Nanobody design against a DUF86 domain-containing protein

The target is a DUF86 domain-containing protein from Actinomycetes. Its site is mostly helical, with a hydrophobic patch beside a stretch of acidic side chains.

Target sequence: MPGPCMRREFLILSELRDAAIAARDLVGDLSAPDINADPMRRAALLWQFTVLGEAANQIPDGIRDANPQIPWRAASRMRNRIVHGYWDIDVETLVATAADDLPAMIAELEALIGQFT

Starting nanobody: QVQLVESGGGLVQAGGSLRLSCAASGFTFSINRMRWYRQAPGKEREWVAAISSDGGSTYYADSVKGRFTISRDNAKNTVYLQMNSLKPEDTAVYYCNVLLKEGPFIRRKYWGQGTQVTVSA

The two are predicted to dock like this:
């Protein structure tokens, strides 16, 4: 469905992919103690997970239902935990998620985004 | 069922050494990072050390660097904490811990029962 209406979904999907890439790259090979010792990197990582979850929440149900391999709801729930619980943020979980879950999610998002082009 | 069982704690004089063990079962030990934490009376539980799944990378809190060594034996599903040059401020219950993946974006921490380390002056 090319046209202006599909442009919005493409842009949200692109923002989602870009946030996932940024979060993955902010972590790289670093450990949770490394992240905690670098307040600016920690803040950037939290922001990227917030963007990731908010973008996932904005994707229309039709797209989410057709692509259940992408963890839309889990990403949205992680964003909610960050926003509502910043005093008790579990950086170990964020680092593990970026290392273990984001690479596959990025690949799935790129395949989905390719369907729009 | 995930189980983590710490042992090797006890009473030791300052300057002494202890070796803690944590026997693990109920999950695939060899692919998971392992961690030690401690909790002194009236204080929050604090991270002490961590080790990668293959043992190639180790990490320490500043308060224990150079004195404590974390290691693991994947054949025995056991992680160790060698504690040297012990100080009274090392007195705490020591816990081992694993962070397990339970789904996309979902991790859960599992804790052992802990083992008491008491360091006398």
């Amino acid at each position: 469905m090319p046209g202006p209406c599909m442009r919005r979904e493409f842009l949200i999907l692109s923002e989602l992919r870009d946030a996932a890439i940024a979060a993955r790259d902010l972590v790289g090979d670093l450990s949770a103690p490394d992240i905690n010792a670098d307040p600016m990197r920690r803040a950037a990582l939290l922001w990227q997970f917030t963007v990731l979850g908010e973008a996932a929440n904005q994707i229309p149900d039709g797209i989410r239902d057709a692509n259940p391999q992408i963890p839309w709801r889990a990403a949205s729930r992680m964003r909610n935990r960050i926003v509502h619980g910043y005093w008790d943020i579990d950086v170990e979980t964020l680092v593990a998620t970026a290392a273990d879950d984001l690479p596959a999610m990025i690949a799935e998002l790129e395949a989905l985004i390719g369907q729009f082009t | 069922q995930v189980q983590l069982v710490e042992s090797g704690g006890g009473l030791v004089q300052a300057g002494g050494s202890l070796r803690l063990s944590c026997a693990a079962s109920g999950f695939t030990f060899s692919i998971n990072r392992m961690r030690w934490y401690r909790q002194a009376p009236g204080k929050e539980r604090e991270w002490v050390a961590a080790i990668s799944s293959d043992g190639g990378s180790t990490y320490y809190a500043d308060s224990v660097k150079g004195r404590f060594t974390i290691s693991r034996d994947n054949a025995k599903n056991t992680v160790y904490l060698q504690m040297n040059s012990l100080k009274p401020e090392d007195t705490a219950v020591y816990y081992c811990n694993v962070l397990l993946k339970e789904g996309p974006f979902i991790r859960r921490k599992y804790w052992g029962q802990g083992t008491q380390v008491t360091v006398s002056a």

All structures and binding effects here are computed, so experiments might show something different. Residues are numbered sequentially along each chain, without an antibody numbering scheme.

In the starting model, the binder's CDR3 sets Phe105 on the hydrophobic patch, while binder Arg35, Lys101, Arg107 and Lys109 form salt bridges with the acidic stretch. Each variant is made from, and compared with, the working design, meaning the best design so far.

Gly103Gln, in CDR3, is favored by the calculation. Both residues only graze target Asp101. Nearby, binder Arg107 gains a hydrogen bond to target Thr97, giving up its packing on Thr93 and its bond to the Ala96 backbone. Replacing a flexible glycine may change how the loop sits, though the contacts offer no clear cause. The edit is kept.

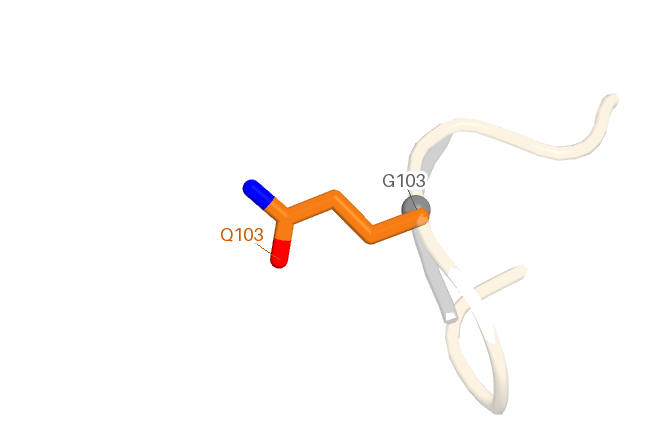
Gly103Gln is shown with the old residue gray and the new one orange; target residues, blue in other close-ups, are too distant to appear. In every panel, a dashed line is a polar contact in that particular model; the description keeps to bonds found in a majority of the models.

With Arg107Leu, predicted affinity decreases sharply. The CDR3 arginine rests on target Ala96, hydrogen-bonds to Thr97 and forms salt bridges with Asp100 and Asp101. Leucine can make none of these polar interactions, which may be why the variant has no reliable modelled pose.

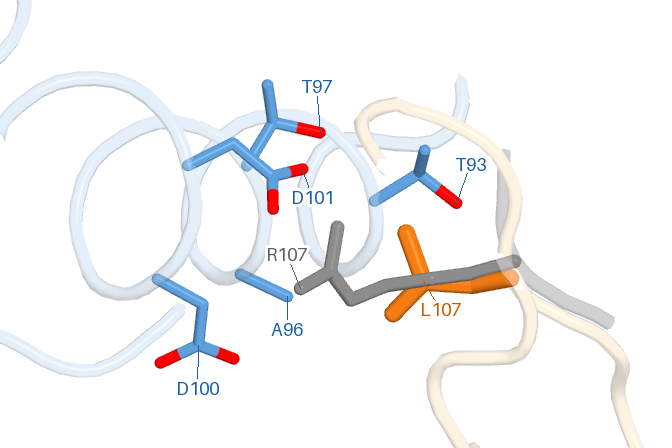
Arg107Leu is shown with target Thr93, Ala96, Thr97, Asp100 and Asp101.

Arg33Asp in CDR1, together with Ile106Leu in CDR3, is strongly disfavored by the calculation. In the working design, binder Arg33 pairs with target Asp100, while binder Ile106 has no consistent contact. The variant cannot be placed with confidence. Repulsion between the new aspartate and the acidic site is plausible, but the effects of the two edits cannot be separated.

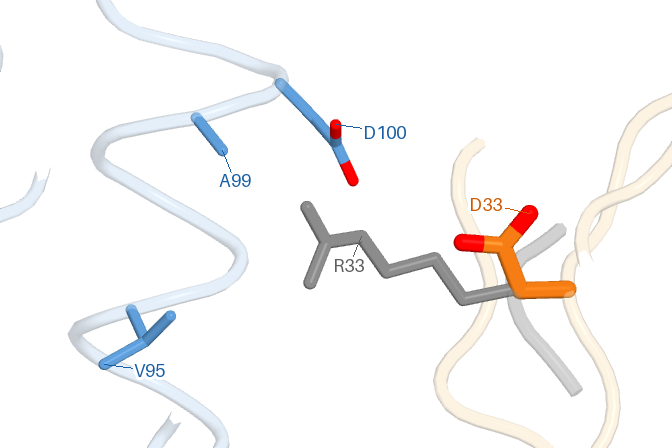
Arg33Asp appears beside target Val95, Ala99 and Asp100.

Arg35His leaves predicted affinity about the same. This CDR1 arginine lies against target Glu92 and forms a salt bridge with it, whereas histidine hardly reaches it. The bridge therefore seems to add little on balance. The working design retains arginine.

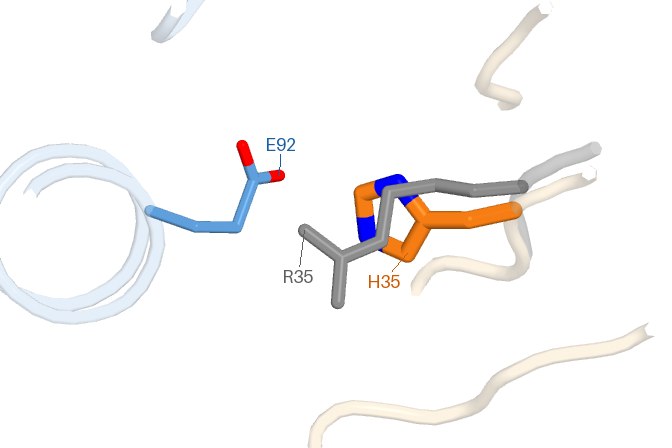
Arg35His is shown with target Glu92.

Lys101Val brings a large decrease in predicted affinity. The CDR3 lysine forms a salt bridge with target Asp101, and with valine no convincing pose emerges. A short, neutral side chain probably cannot satisfy this acidic part of the site.

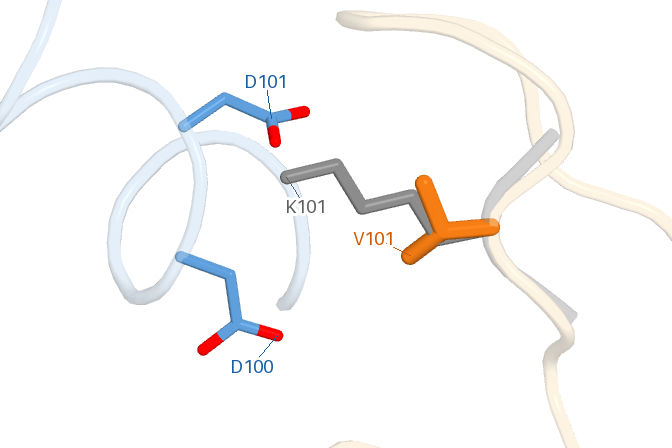
Lys101Val appears with target Asp100 and Asp101.

Phe105Tyr is heavily disfavored by the calculation. The phenylalanine sits among target Phe49, Leu52, Pro71, Ala74, Ala75, Met78, Thr97, Leu102 and Met105, with a backbone hydrogen bond to Asp101. Tyrosine adds only a hydroxyl, yet the binder's placement becomes uncertain. This largely nonpolar pocket may have neither room nor a partner for that group.

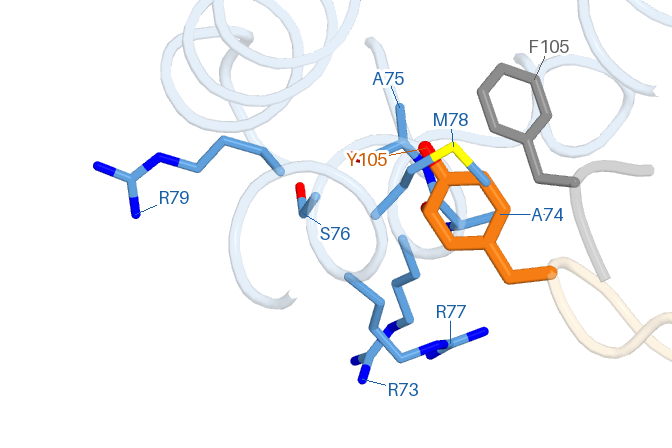
Phe105Tyr is shown with the target segment from Arg73 to Arg79.

For Tyr59Leu, in CDR2, predicted affinity decreases. Tyrosine only brushes target Asp29, and leucine only brushes target Ser31, so the local contacts explain little. Binder Arg107 also loses its hydrogen bond to target Thr97, which suggests a shift in how the nanobody sits.

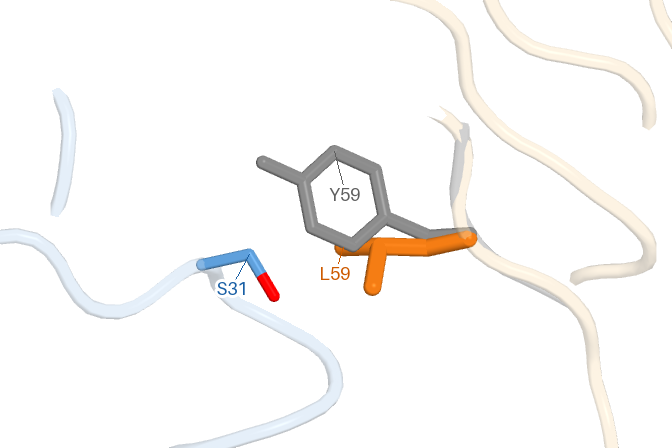
Tyr59Leu appears near target Ser31, with the old binder overlaid on the new pose.

Arg33Lys increases predicted affinity. The salt bridge to target Asp100 disappears, and the lysine makes only a glancing contact with target Glu92, while binder Arg107 regains its packing on target Thr93. The benefit may be indirect, with a smaller side chain of the same charge letting CDR3 settle differently. Lys33 joins Gln103 in the working design.

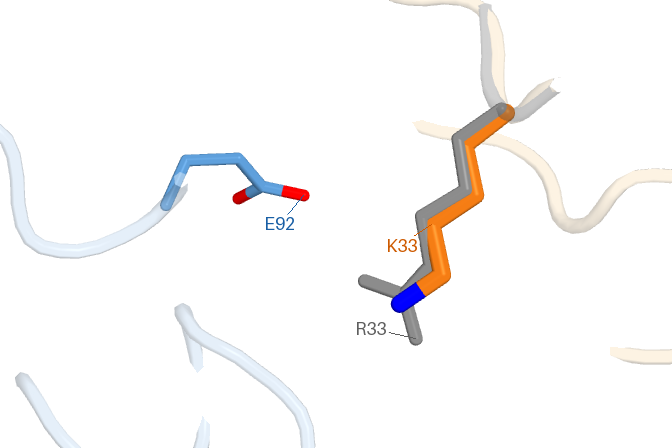
Arg33Lys appears near target Glu92, with the old binder overlaid on the new pose.

The paired edits Lys101Arg and Arg107His are favored by the calculation. At binder position 101, arginine preserves the salt bridge to target Asp101 and also lies against Asp100. At 107, histidine gives up the salt bridges to both target aspartates, the contact with Thr93 and the hydrogen bond to Thr97. It rests on target Ala96 and Thr97 and hydrogen-bonds to Asp100. The new pair may fit this helix more closely, though neither edit can take the credit alone. Both are carried forward.

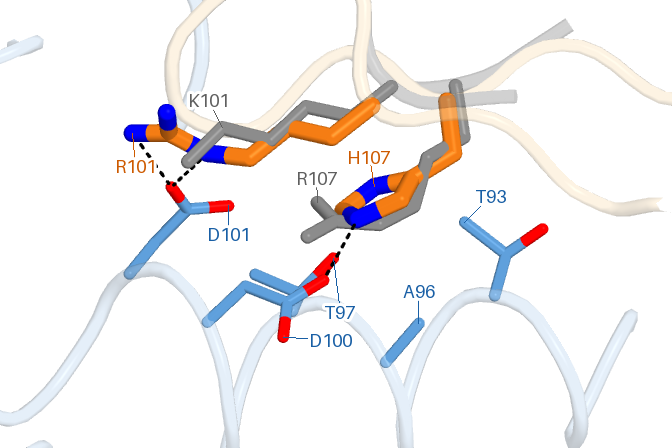
Lys101Arg and Arg107His are shown with target Thr93, Ala96, Thr97, Asp100 and Asp101.

Leu99Val, in CDR3, decreases predicted affinity. Leucine lies against target Glu92, while the shorter valine scarcely reaches Glu92 or Ala96. Binder Arg101 shifts its packing from target Asp100 to Asp101, and binder Tyr59 leaves target Ser31. Binder Phe105 gains contacts with target Phe49 and Arg81, but these apparently do not make up for the looser fit.

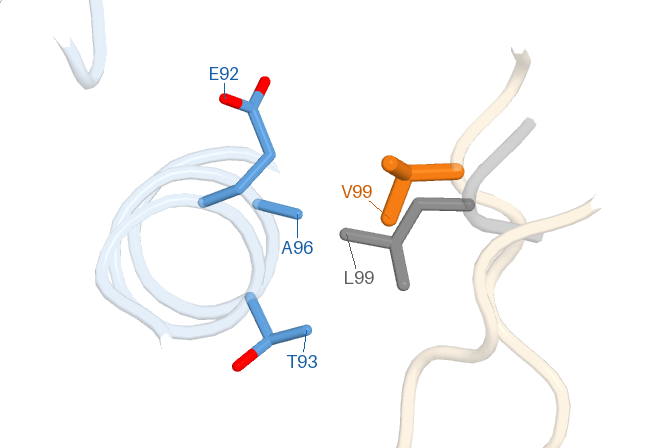
Leu99Val appears with target Glu92, Thr93 and Ala96.

When Leu99Asn is combined with Arg101Asn, predicted affinity decreases steeply, and the model finds no dependable pose. The edits remove both the leucine that meets target Glu92 and the positive charge that pairs with target Asp101. Either loss, or both, could be responsible.

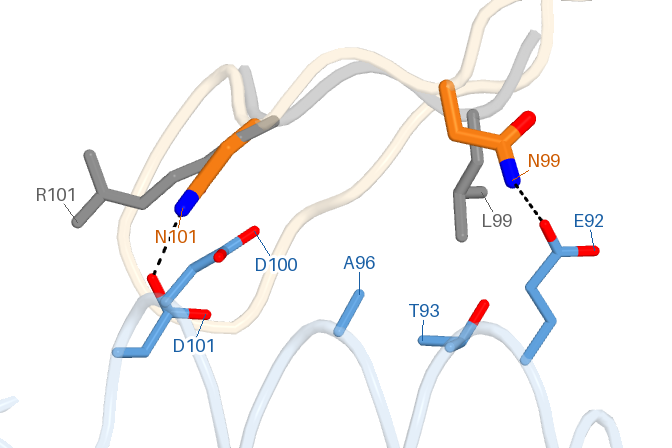
Leu99Asn and Arg101Asn are shown with target Glu92, Thr93, Ala96, Asp100 and Asp101.

With His107Tyr, predicted affinity is essentially unchanged. Tyrosine still covers target Ala96 and Thr97, adds Thr93, and trades the hydrogen bond to Asp100 for bonds to Asp101 and the Ala96 backbone. Binder Arg101 loses its packing on target Asp100, so gains and losses may cancel. Histidine stays.

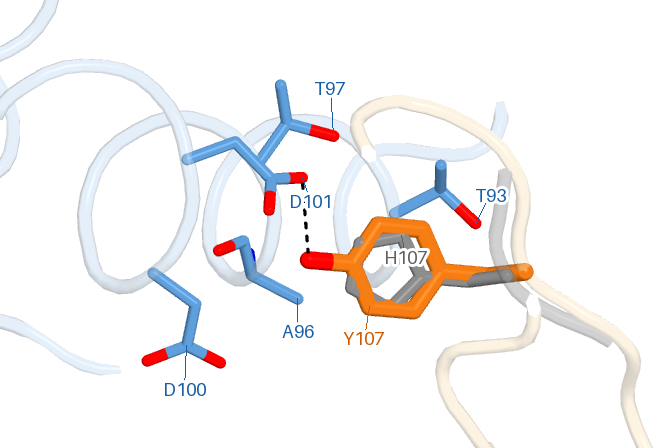
His107Tyr is shown with target Thr93, Ala96, Thr97, Asp100 and Asp101.

Arg101Leu is strongly disfavored by the calculation. Leucine touches target Asp101, but the salt bridge and the contact with Asp100 are gone. New contacts from binder Tyr59 to the target Asp29 backbone, and from binder Leu99 to target Ala96, do not compensate. Together with Lys101Val, this points to a need for positive charge here.

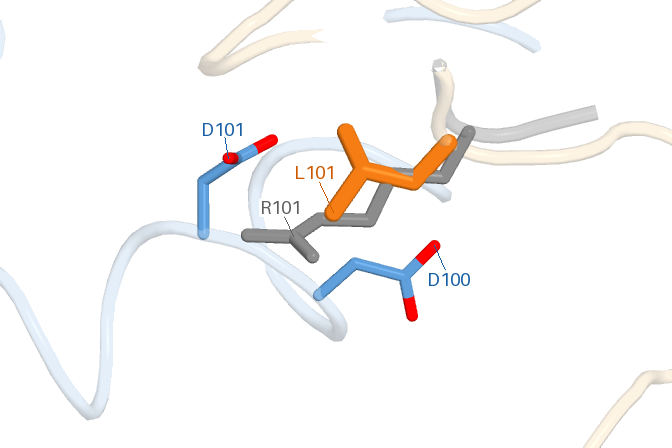
Arg101Leu appears with target Asp100 and Asp101.

Phe105Glu with Lys109Arg, both in CDR3, greatly decreases predicted affinity, leaving the pose unresolved. Glutamate replaces the ring in the hydrophobic pocket, where burying a charge is likely costly. Arginine conserves the charge that lets binder Lys109 pair with target Asp90, so it seems the milder edit, but neither is tested alone.

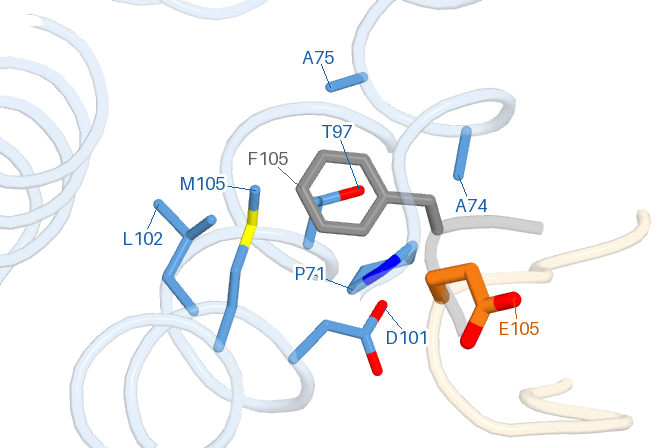
Phe105Glu is shown with target residues including Pro71, Ala74, Ala75, Leu102 and Met105.

After Leu99Phe, predicted affinity decreases sharply. The ring keeps the contact with target Glu92 and extends to Thr93 and Ala96. However, binder Arg35, Trp47 and Tyr59 lose their packing on target Glu92, Pro33 and Ser31, respectively. The extra bulk may prop that face of the nanobody away from the target.

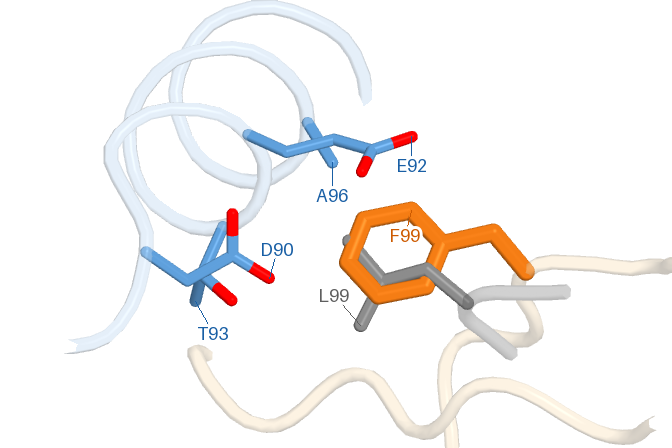
Leu99Phe appears with target Asp90, Glu92, Thr93 and Ala96.

His107Lys is disfavored by the calculation. Lysine lies along target Thr93 and Ala96 and forms a salt bridge with Asp101, but lacks histidine's contact with Thr97 and hydrogen bond to Asp100. Binder Arg101 also comes away from target Asp100. Charge alone seems insufficient at position 107.

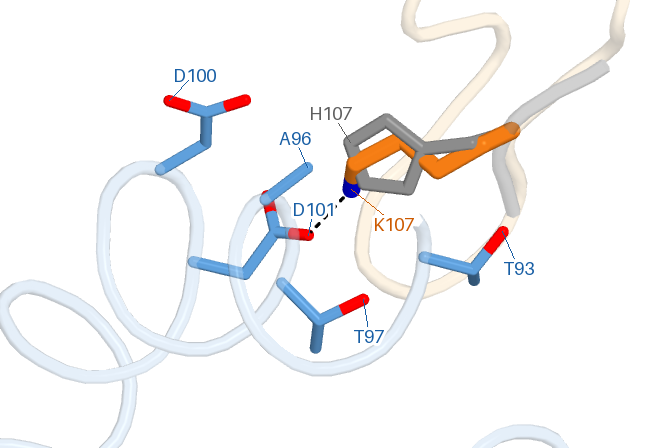
His107Lys is shown with target Thr93, Ala96, Thr97, Asp100 and Asp101.

Tyr59Phe decreases predicted affinity. In the working design, tyrosine now rests on target Ser31 and Pro33, whereas phenylalanine meets only Ser31. The hydroxyl may help seat the ring, although it shows no hydrogen bond to the target here.

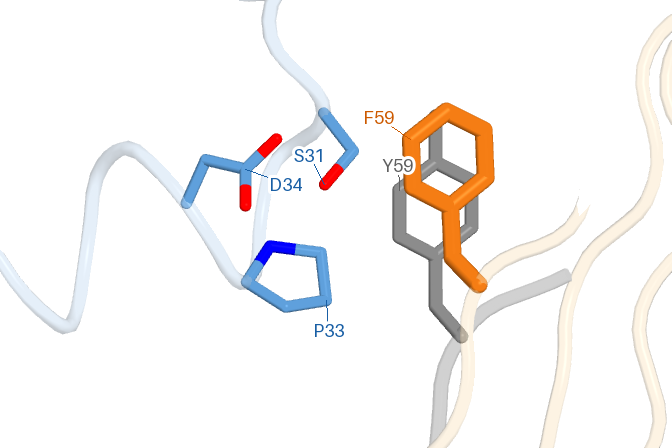
Tyr59Phe appears with target Ser31, Pro33 and Asp34.

The best design overall carries Arg33Lys, Lys101Arg, Gly103Gln and Arg107His. The calculation strongly favors it over the start, and its interface is predicted with moderate confidence.

Final nanobody: QVQLVESGGGLVQAGGSLRLSCAASGFTFSINKMRWYRQAPGKEREWVAAISSDGGSTYYADSVKGRFTISRDNAKNTVYLQMNSLKPEDTAVYYCNVLLREQPFIHRKYWGQGTQVTVSA

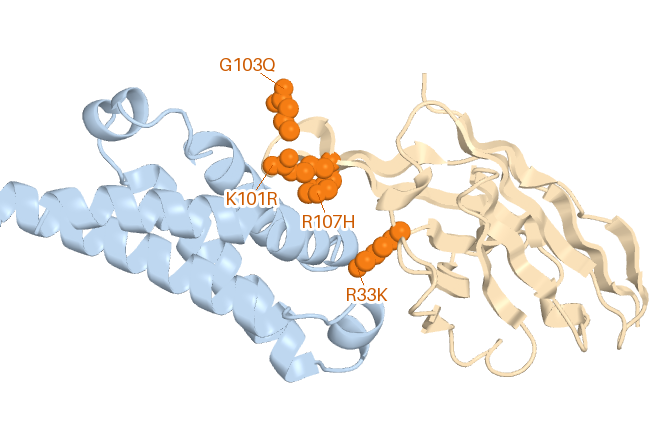
The final complex has the target pale blue, the binder pale orange and the side chains changed from the start as orange spheres.

The predictions favor a binder whose CDR3 carries the interface. They prefer phenylalanine at binder position 105 for the hydrophobic pocket, a long positive side chain at 101 for target Asp101, and leucine at 99 against target Glu92. At 107, they favor a side chain that both forms hydrogen bonds and reaches target Thr97, with histidine and tyrosine about equal. Glutamine is preferred to glycine at 103, lysine to arginine at 33, and tyrosine to leucine or phenylalanine at 59. The computed results argue against polar groups at 105, neutral residues at 101, leucine or lysine at 107, and either shrinking or enlarging the side chain at 99.